Scientist: The target is a bacterial protein containing a (2Fe-2S) ferredoxin domain, and the binder is a nanobody.

Target sequence: MAPPLKAIGAEWQGAVLVCGKCTKKVGGGFGKKARTPLAKLLRKLLGLKKGRKAPLGIVETRCLGLCPKNAVAMIDARRPDQWLVVPKGADVAELAARIARVP

Starting nanobody: QVQLVESGGGSVQAGGSLRLSCAASGSTSSIFWMGWFRQAPGKEREGVAALLVGLGLTYYANSVKGRFTVSLDNAKNTVYLQMNSLKPEDTALYYCAAQVRVKGYVREPEDYDYWGQGTQVTVSA

A model of the two together, with the target as the first chain:
């Protein structure tokens, strides 16, 4: 008989998934020198750290199956039917504001 | 240096509503997160809600989600806690707190640097 599943508590009120393959292809892609990964920059702007105790999870994933050129695919799992394509070098302040507004 | 003053506490019957206010003064431009905590007699202080100043990202404890709403009036440097559908178990001393050093977490008292003196909320059956 397989071992039972265990549940571990977490504080995430949602999750944001950022394509790691896209991030690698653009060389990080964001910030002043276009070398900061999108997930890292979003955590900084939103006052977050990694881990289950953050109020929102921001996770860099393997390929999401959408491979835009010169951009990073991401999903806000609170609205999973609308994926976002974030161009390399974009100013992500409005993206962070959009993420913060989702209930 | 940040100073926090809570107001709006009181007594209400179960099912009622109250709105708490937390006026911030001093070096308010340095505040990253504003949080609400509560402490019932004989219990540990627990995180209730939090709001990221500026962008407005929110956090709610599961016990209050859907009933409580945190909001901010930037012009007045005042954060609010709207408490609806109150239950006797919401009875507690409610504290406002401010995080001025980014810690990435918002639920624990040690995540916050400045505290108000608290305002009492009493919910009768």
């Amino acid at each position: 008989m397989a071992p039972p599943l265990k549940a571990i508590g977490a504080e995430w009120q949602g999750a944001v998934l950022v394509c790691g393959k896209c991030t690698k292809k653009v060389g990080g892609g964001f910030g002043k020198k276009a070398r900061t990964p999108l997930a890292k920059l979003l955590r900084k702007l939103l006052g977050l750290k990694k881990g289950r105790k953050a109020p929102l999870g921001i996770v860099e994933t393997r390929c999401l199956g959408l491979c835009p050129k010169n951009a990073v695919a991401m999903i806000d799992a609170r609205r999973p039917d609308q994926w976002l394509v974030v161009p390399k070098g974009a100013d992500v302040a409005e993206l962070a504001a959009r993420i913060a507004r989702v209930p | 240096q940040v100073q926090l003053v809570e107001s709006g506490g009181g007594s209400v019957q179960a099912g009622g509503s109250l709105r708490l206010s937390c006026a911030a003064s001093g070096s308010t431009s340095s505040i990253f997160w504003m949080g609400w905590f509560r402490q019932a007699p004989g219990k540990e202080r627990e995180g209730v809600a939090a709001l990221l100043v500026g962008l407005g990202l929110t956090y709610y404890a599961n016990s209050v989600k859907g009933r409580f709403t945190v909001s901010l009036d930037n012009a007045k440097n005042t954060v609010y806690l709207q408490m609806n559908s109150l239950k006797p178990e919401d009875t507690a001393l409610y504290y406002c707190a401010a995080q001025v050093r980014v810690k990435g977490y918002v639920r624990e008292p040690e995540d916050y640097d400045y505290w108000g003196q608290g305002t009492q909320v009493t919910v009768s059956a």

Where is the site?

Colleague: It spans the target's helical residues Arg43 to Leu46, Ala93, Ala96, Ala97 and Ala100, plus loop residues including Glu11, Gln13 and most of Gly47 to Pro55. Numbering runs sequentially along each chain, without an antibody scheme. Every structure and outcome here is a computed prediction rather than a measurement.

Scientist: The first variant changes the binder's Leu55 to Tyr in CDR2. The leucine rests against target Ala96 and Ala97. What happens?

Colleague: It outperforms the starting design in silico and becomes the reference, our best design so far. Tyrosine keeps both alanines and also reaches target Leu45 and Leu46. Its broad ring probably covers more of this nonpolar patch.

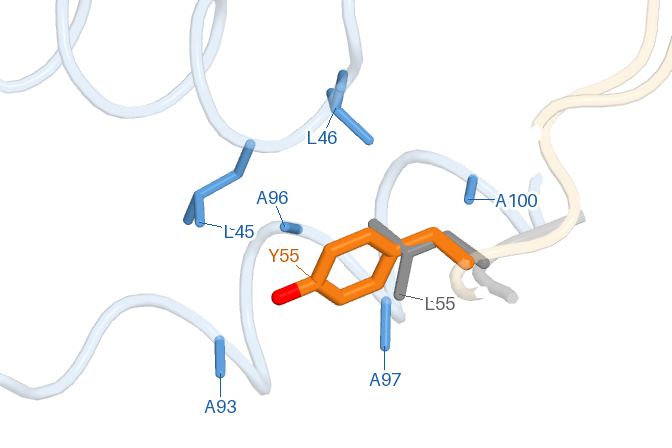
Leu55 to Tyr near target Leu45, Leu46, Ala96 and Ala97, with the old side chain gray, the new one orange and target residues blue. Dashes in these pictures mark polar contacts in a single prediction; a bond that most other predictions lack is treated as absent in the text.

Scientist: What about Gly104 to Ala in CDR3? The glycine only grazes target Gly47, Leu48, Lys49, Ala54 and Pro55.

Colleague: That variant underperforms badly in silico, with no reliable placement on the target, so glycine stays. In this loop, a methyl group may crowd the target or restrict a backbone shape that glycine allows.

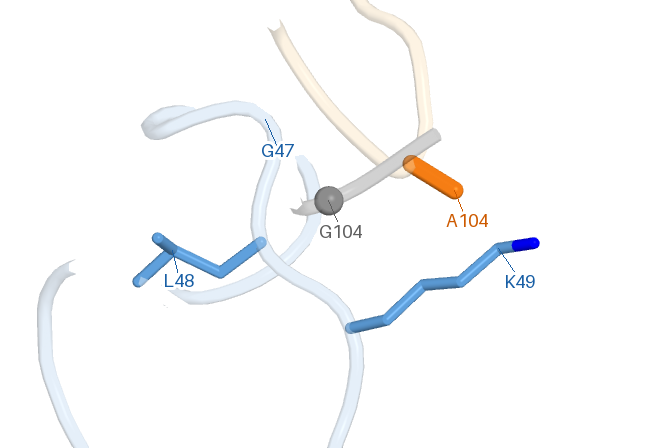
Gly104 to Ala beside target Gly47, Leu48 and Lys49.

Scientist: And Phe32 to Lys in CDR1? In the reference, the phenylalanine has no consistent target contact.

Colleague: This one outperforms in silico and is carried forward. Lysine finds no steady partner either, but the binder's Thr58 backbone now hydrogen-bonds to target Gln13, and its Glu108 forms a salt bridge with target Lys53. The benefit may be indirect.

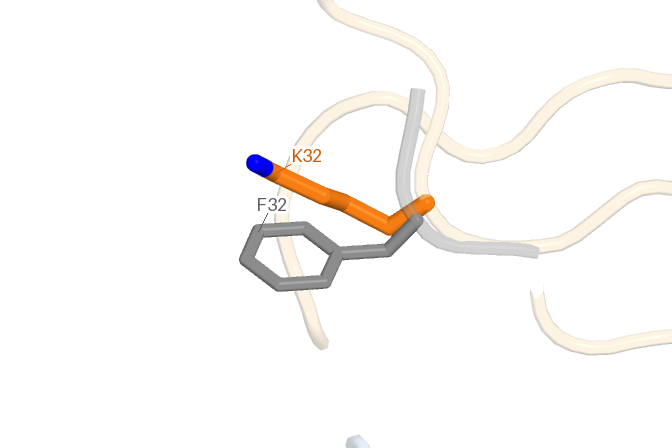
Phe32 to Lys, with no target residue near enough to draw.

Scientist: With Lys32 in place, how does Gly104 to Ala fare? The glycine still skims the same target loop.

Colleague: Again it underperforms by a wide margin in silico and is dropped. No dependable pose emerges, so the CDR1 edit apparently does nothing to accommodate alanine.

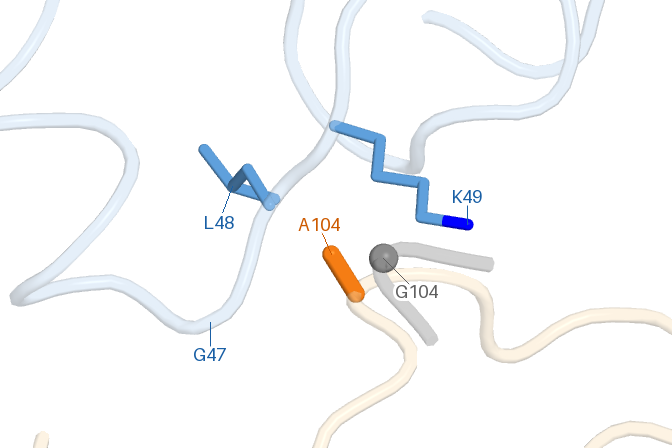
Gly104 to Ala, laid onto the earlier design's pose, near target Gly47, Leu48 and Lys49.

Scientist: Now Val100 to Lys, Val102 to Pro, Gly104 to Ala and Asp111 to Glu come together in CDR3. Val102 lies against target Gly47, Gly104 brushes that loop, and Val100 and Asp111 have no stable contacts.

Colleague: The combination outperforms the reference in silico, and all four edits are kept. Ala104 makes a backbone-to-backbone hydrogen bond with target Gly47, while Glu111 forms a salt bridge with target Lys49. Pro102 only grazes Gly47 and Lys100 has no steady partner, but the binder's unchanged Lys103 now lies along target Gly47, Leu48 and Lys49. Perhaps proline reshapes the loop to suit alanine, and the longer glutamate reaches further, but no single edit can take the credit.

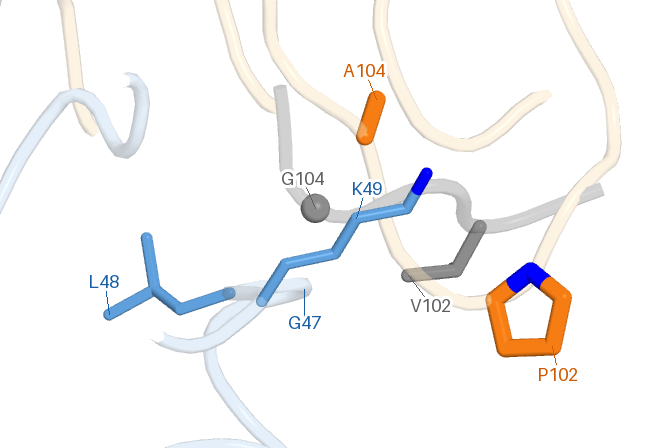
Gly104 to Ala and Val102 to Pro beside target Gly47, Leu48 and Lys49.

Scientist: What does Leu57 to Val do? This CDR2 leucine leans on target Ala100.

Colleague: In silico it underperforms sharply, so leucine remains. The variant has no trustworthy pose. Valine is shorter and branches nearer the backbone, so it may fall short of the helix.

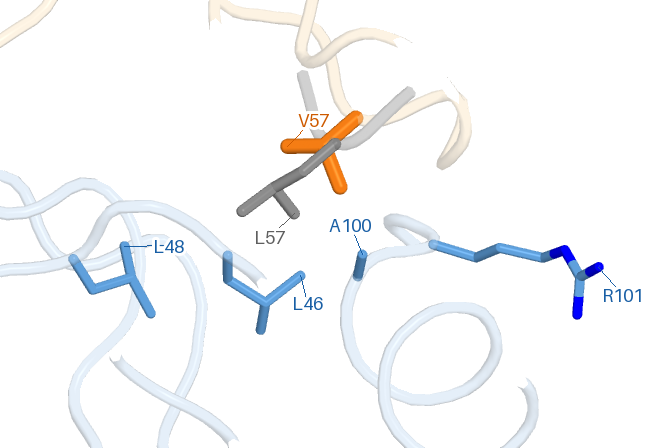
Leu57 to Val near target Leu46, Leu48, Ala100 and Arg101.

Scientist: And Tyr55 to Gln? The ring covers target Leu45, Leu46, Ala96 and Ala97.

Colleague: It underperforms heavily in silico and is set aside. Glutamine retains only Leu46, and the binder's Tyr59 loses its hydrogen bond to target Glu11. A flexible polar amide is probably a poor cover for leucines and alanines.

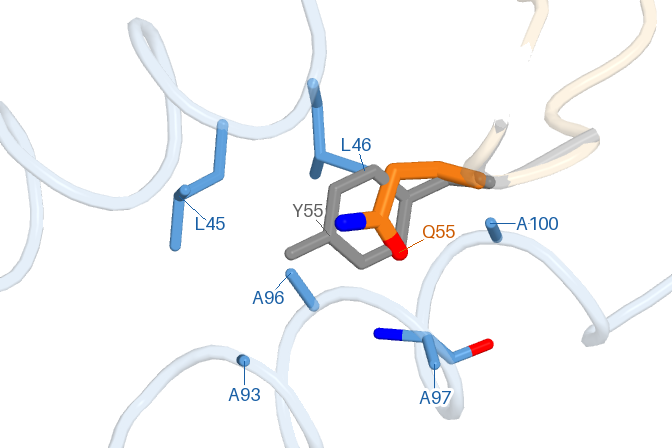
Tyr55 to Gln facing target Leu45, Leu46, Ala96 and Ala97.

Scientist: Another variant combines Tyr59 to Trp in CDR2 with Tyr105 to Phe, Val106 to Thr and Arg107 to Glu in CDR3. Tyr59 hydrogen-bonds to target Glu11 and touches Gln13 and Pro55. Tyr105 lies against target Lys49, Lys53 and Ala54 and hydrogen-bonds to the Lys50 backbone. Val106 meets target Pro55, and Arg107 forms a salt bridge with Glu11.

Colleague: Together they greatly underperform in silico, and none is kept. No convincing pose is found. Losing both tyrosine hydroxyls and placing a negative charge by target Glu11 could each hurt, but this variant cannot separate the causes.

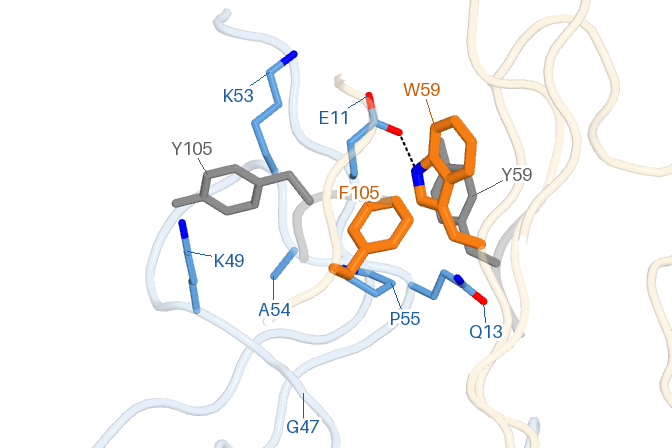
Tyr105 to Phe and Tyr59 to Trp among target Glu11, Gln13, Lys49, Lys53 and Pro55.

Scientist: How about Arg107 to His alone? The arginine rests against target Glu11 and pairs with its charge.

Colleague: The variant underperforms severely in silico, without a credible pose, so arginine stays. Histidine is shorter and mostly neutral, making it an unlikely substitute in that salt bridge.

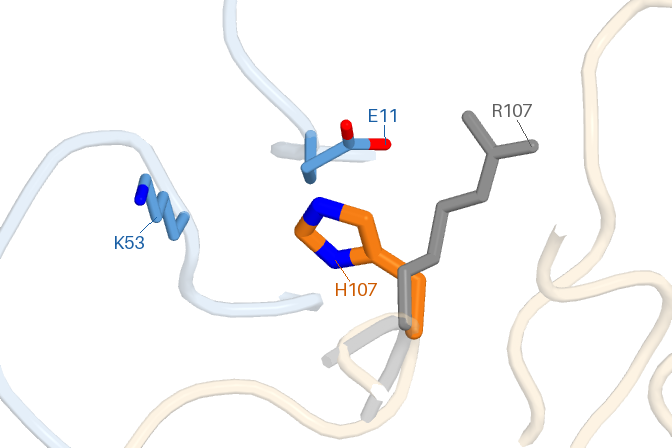
Arg107 to His, laid onto the earlier design's pose, near target Glu11 and Lys53.

Scientist: And Gln99 to Thr? This CDR3 glutamine makes no lasting target contact.

Colleague: It outperforms in silico, giving a new reference. Threonine makes no lasting contact either, so the contacts leave the gain unexplained.

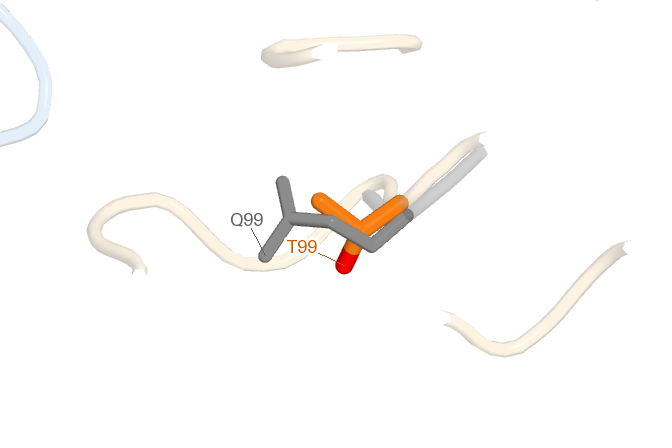
Gln99 to Thr, with no target residue close enough to show.

Scientist: What about Trp33 to Thr in CDR1? The tryptophan hydrogen-bonds to the backbone of target Gly47 and presses against Pro55.

Colleague: That edit underperforms markedly in silico and is discarded. The nanobody has no reliable placement. Tryptophan offers a hydrogen-bond donor and a broad face together, and threonine is probably too small to span both partners.

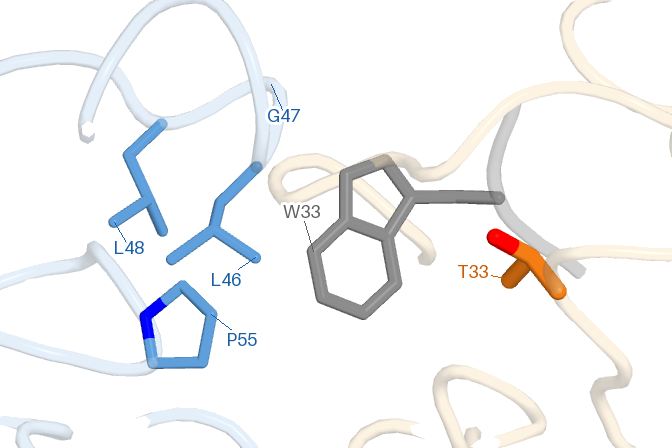
Trp33 to Thr near target Leu46, Gly47, Leu48 and Pro55.

Scientist: Then Tyr105 to Gln? The tyrosine touches target Lys49, Lys53 and Ala54, with a hydrogen bond to the Lys50 backbone.

Colleague: It underperforms in silico, so tyrosine is retained. Glutamine still touches Lys49 and Lys53 and hydrogen-bonds to the backbones of Lys50 and Ala54, but no longer packs against Ala54. The ring's fit along the lysines' carbon chains may matter more than added hydrogen bonding.

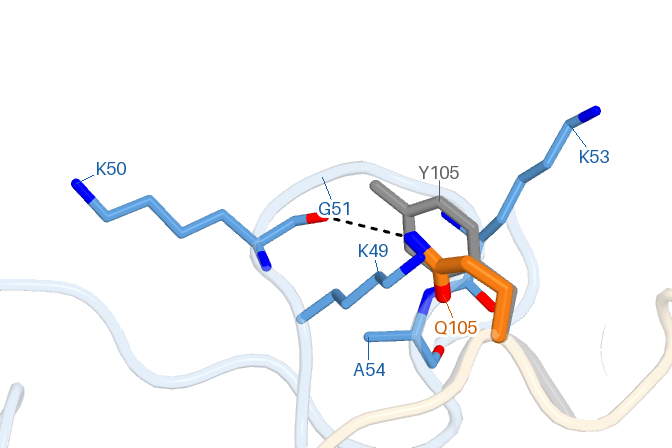
Tyr105 to Gln beside target Lys49, Lys50, Lys53 and Ala54.

Scientist: What happens with Tyr55 to Ser, at the patch of target Leu45, Leu46, Ala96 and Ala97?

Colleague: Serine underperforms in silico, and Tyr55 stays. It just brushes target Leu46 and Ala100, and the binder's Glu108 comes near the like charge of target Glu11. Lost nonpolar coverage is again the likely cost, though that doesn't explain why glutamine's drop is larger.

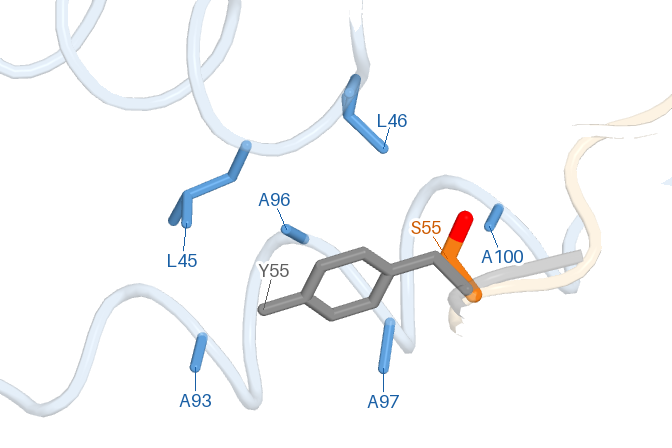
Tyr55 to Ser facing target Leu45, Leu46, Ala96, Ala97 and Ala100.

Scientist: And Val106 to Thr by itself? The valine sits against target Pro55.

Colleague: In silico this underperforms, leaving the reference unchanged. Threonine still meets Pro55, but the binder's Tyr59 loses its hydrogen bond to target Glu11, and its Glu108 approaches that same acid. Despite the similar shape, a hydroxyl may suit the proline ring less than a methyl does.

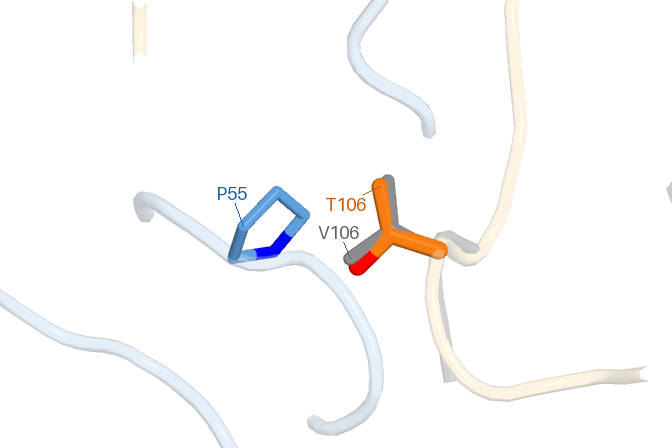
Val106 to Thr beside target Pro55.

Scientist: What about Val106 to Phe, at the same contact with target Pro55?

Colleague: It also underperforms in silico and isn't adopted. Phenylalanine touches Pro55, but its binder neighbors rearrange. Trp33 loses Pro55 and trades its hydrogen bond to target Gly47 for simple packing. Tyr55 loses target Leu46, which Leu57 now touches and whose backbone Tyr59 hydrogen-bonds to. The bulky ring seems to shift the interface.

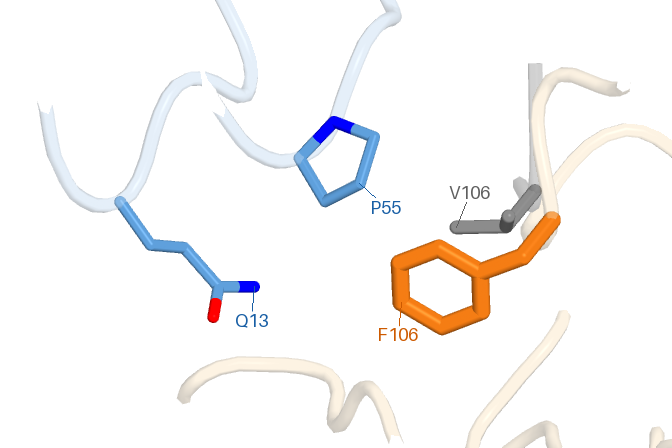
Val106 to Phe near target Gln13 and Pro55.

Scientist: And Val106 to Leu, again replacing the valine on target Pro55?

Colleague: Leucine underperforms substantially in silico, so valine stays. It keeps the Pro55 contact, while the binder's Trp33 loses its own. Both larger side chains may crowd the tryptophan, though the contacts don't explain why leucine costs more.

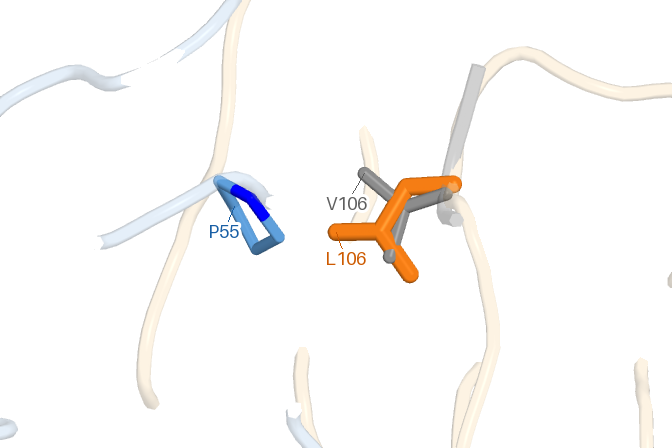
Val106 to Leu beside target Pro55.

Scientist: How does Tyr59 to His fare? The tyrosine hydrogen-bonds to target Glu11 and rests against Glu11, Gln13 and Pro55.

Colleague: It performs about level with the reference in silico, and tyrosine is kept. Histidine gives up Glu11 but hydrogen-bonds to Gln13 and still touches Gln13 and Pro55. The binder's framework Lys65 also meets target Gln13. One polar ring's contacts plausibly compensate for the other's.

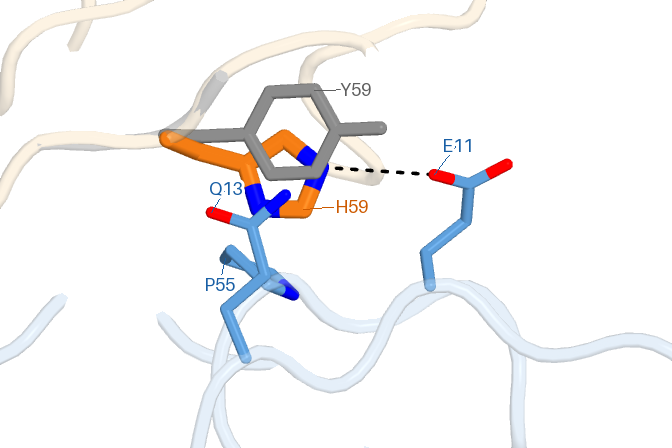
Tyr59 to His among target Glu11, Gln13 and Pro55.

Scientist: Which design is best overall?

Colleague: The one carrying Phe32 to Lys, Leu55 to Tyr, Gln99 to Thr, Val100 to Lys, Val102 to Pro, Gly104 to Ala and Asp111 to Glu. It far outperforms the start in silico, with a confidently predicted interface in which Lys32 now hydrogen-bonds to the backbone of target Leu45.

Final nanobody: QVQLVESGGGSVQAGGSLRLSCAASGSTSSIKWMGWFRQAPGKEREGVAALLVGYGLTYYANSVKGRFTVSLDNAKNTVYLQMNSLKPEDTALYYCAATKRPKAYVREPEEYDYWGQGTQVTVSA

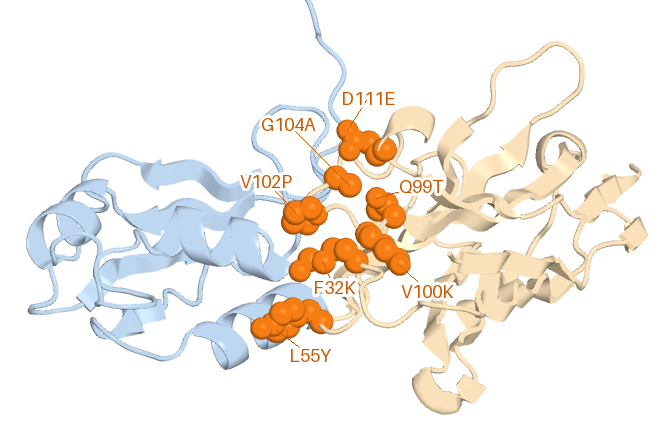
The final complex, with the target pale blue, the binder pale orange and side chains that differ from the start as orange spheres.

Scientist: So what does this target want from a binder?

Colleague: On the target's helices, the predictions favor nonpolar coverage: an aromatic ring at binder position 55 over Leu45, Leu46, Ala96 and Ala97, and leucine's reach at 57 toward Ala100. Around target Gly47 and Pro55, they favor Trp33 beside a compact, nonpolar Val106, with Tyr105 along the loop's lysines.

The favored designs also pair charges: binder Arg107 with target Glu11, Glu108 with target Lys53, and Glu111 with target Lys49. Binder position 59 takes either tyrosine or histidine, while the backbones of 58 and 60 hydrogen-bond to target Gln13.

The predictions argue against polar, nonaromatic replacements at binder positions 55 and 105, shorter side chains at 33, 57 and 107, and added bulk or polarity at 106. They favor alanine at 104 only alongside its accompanying CDR3 edits.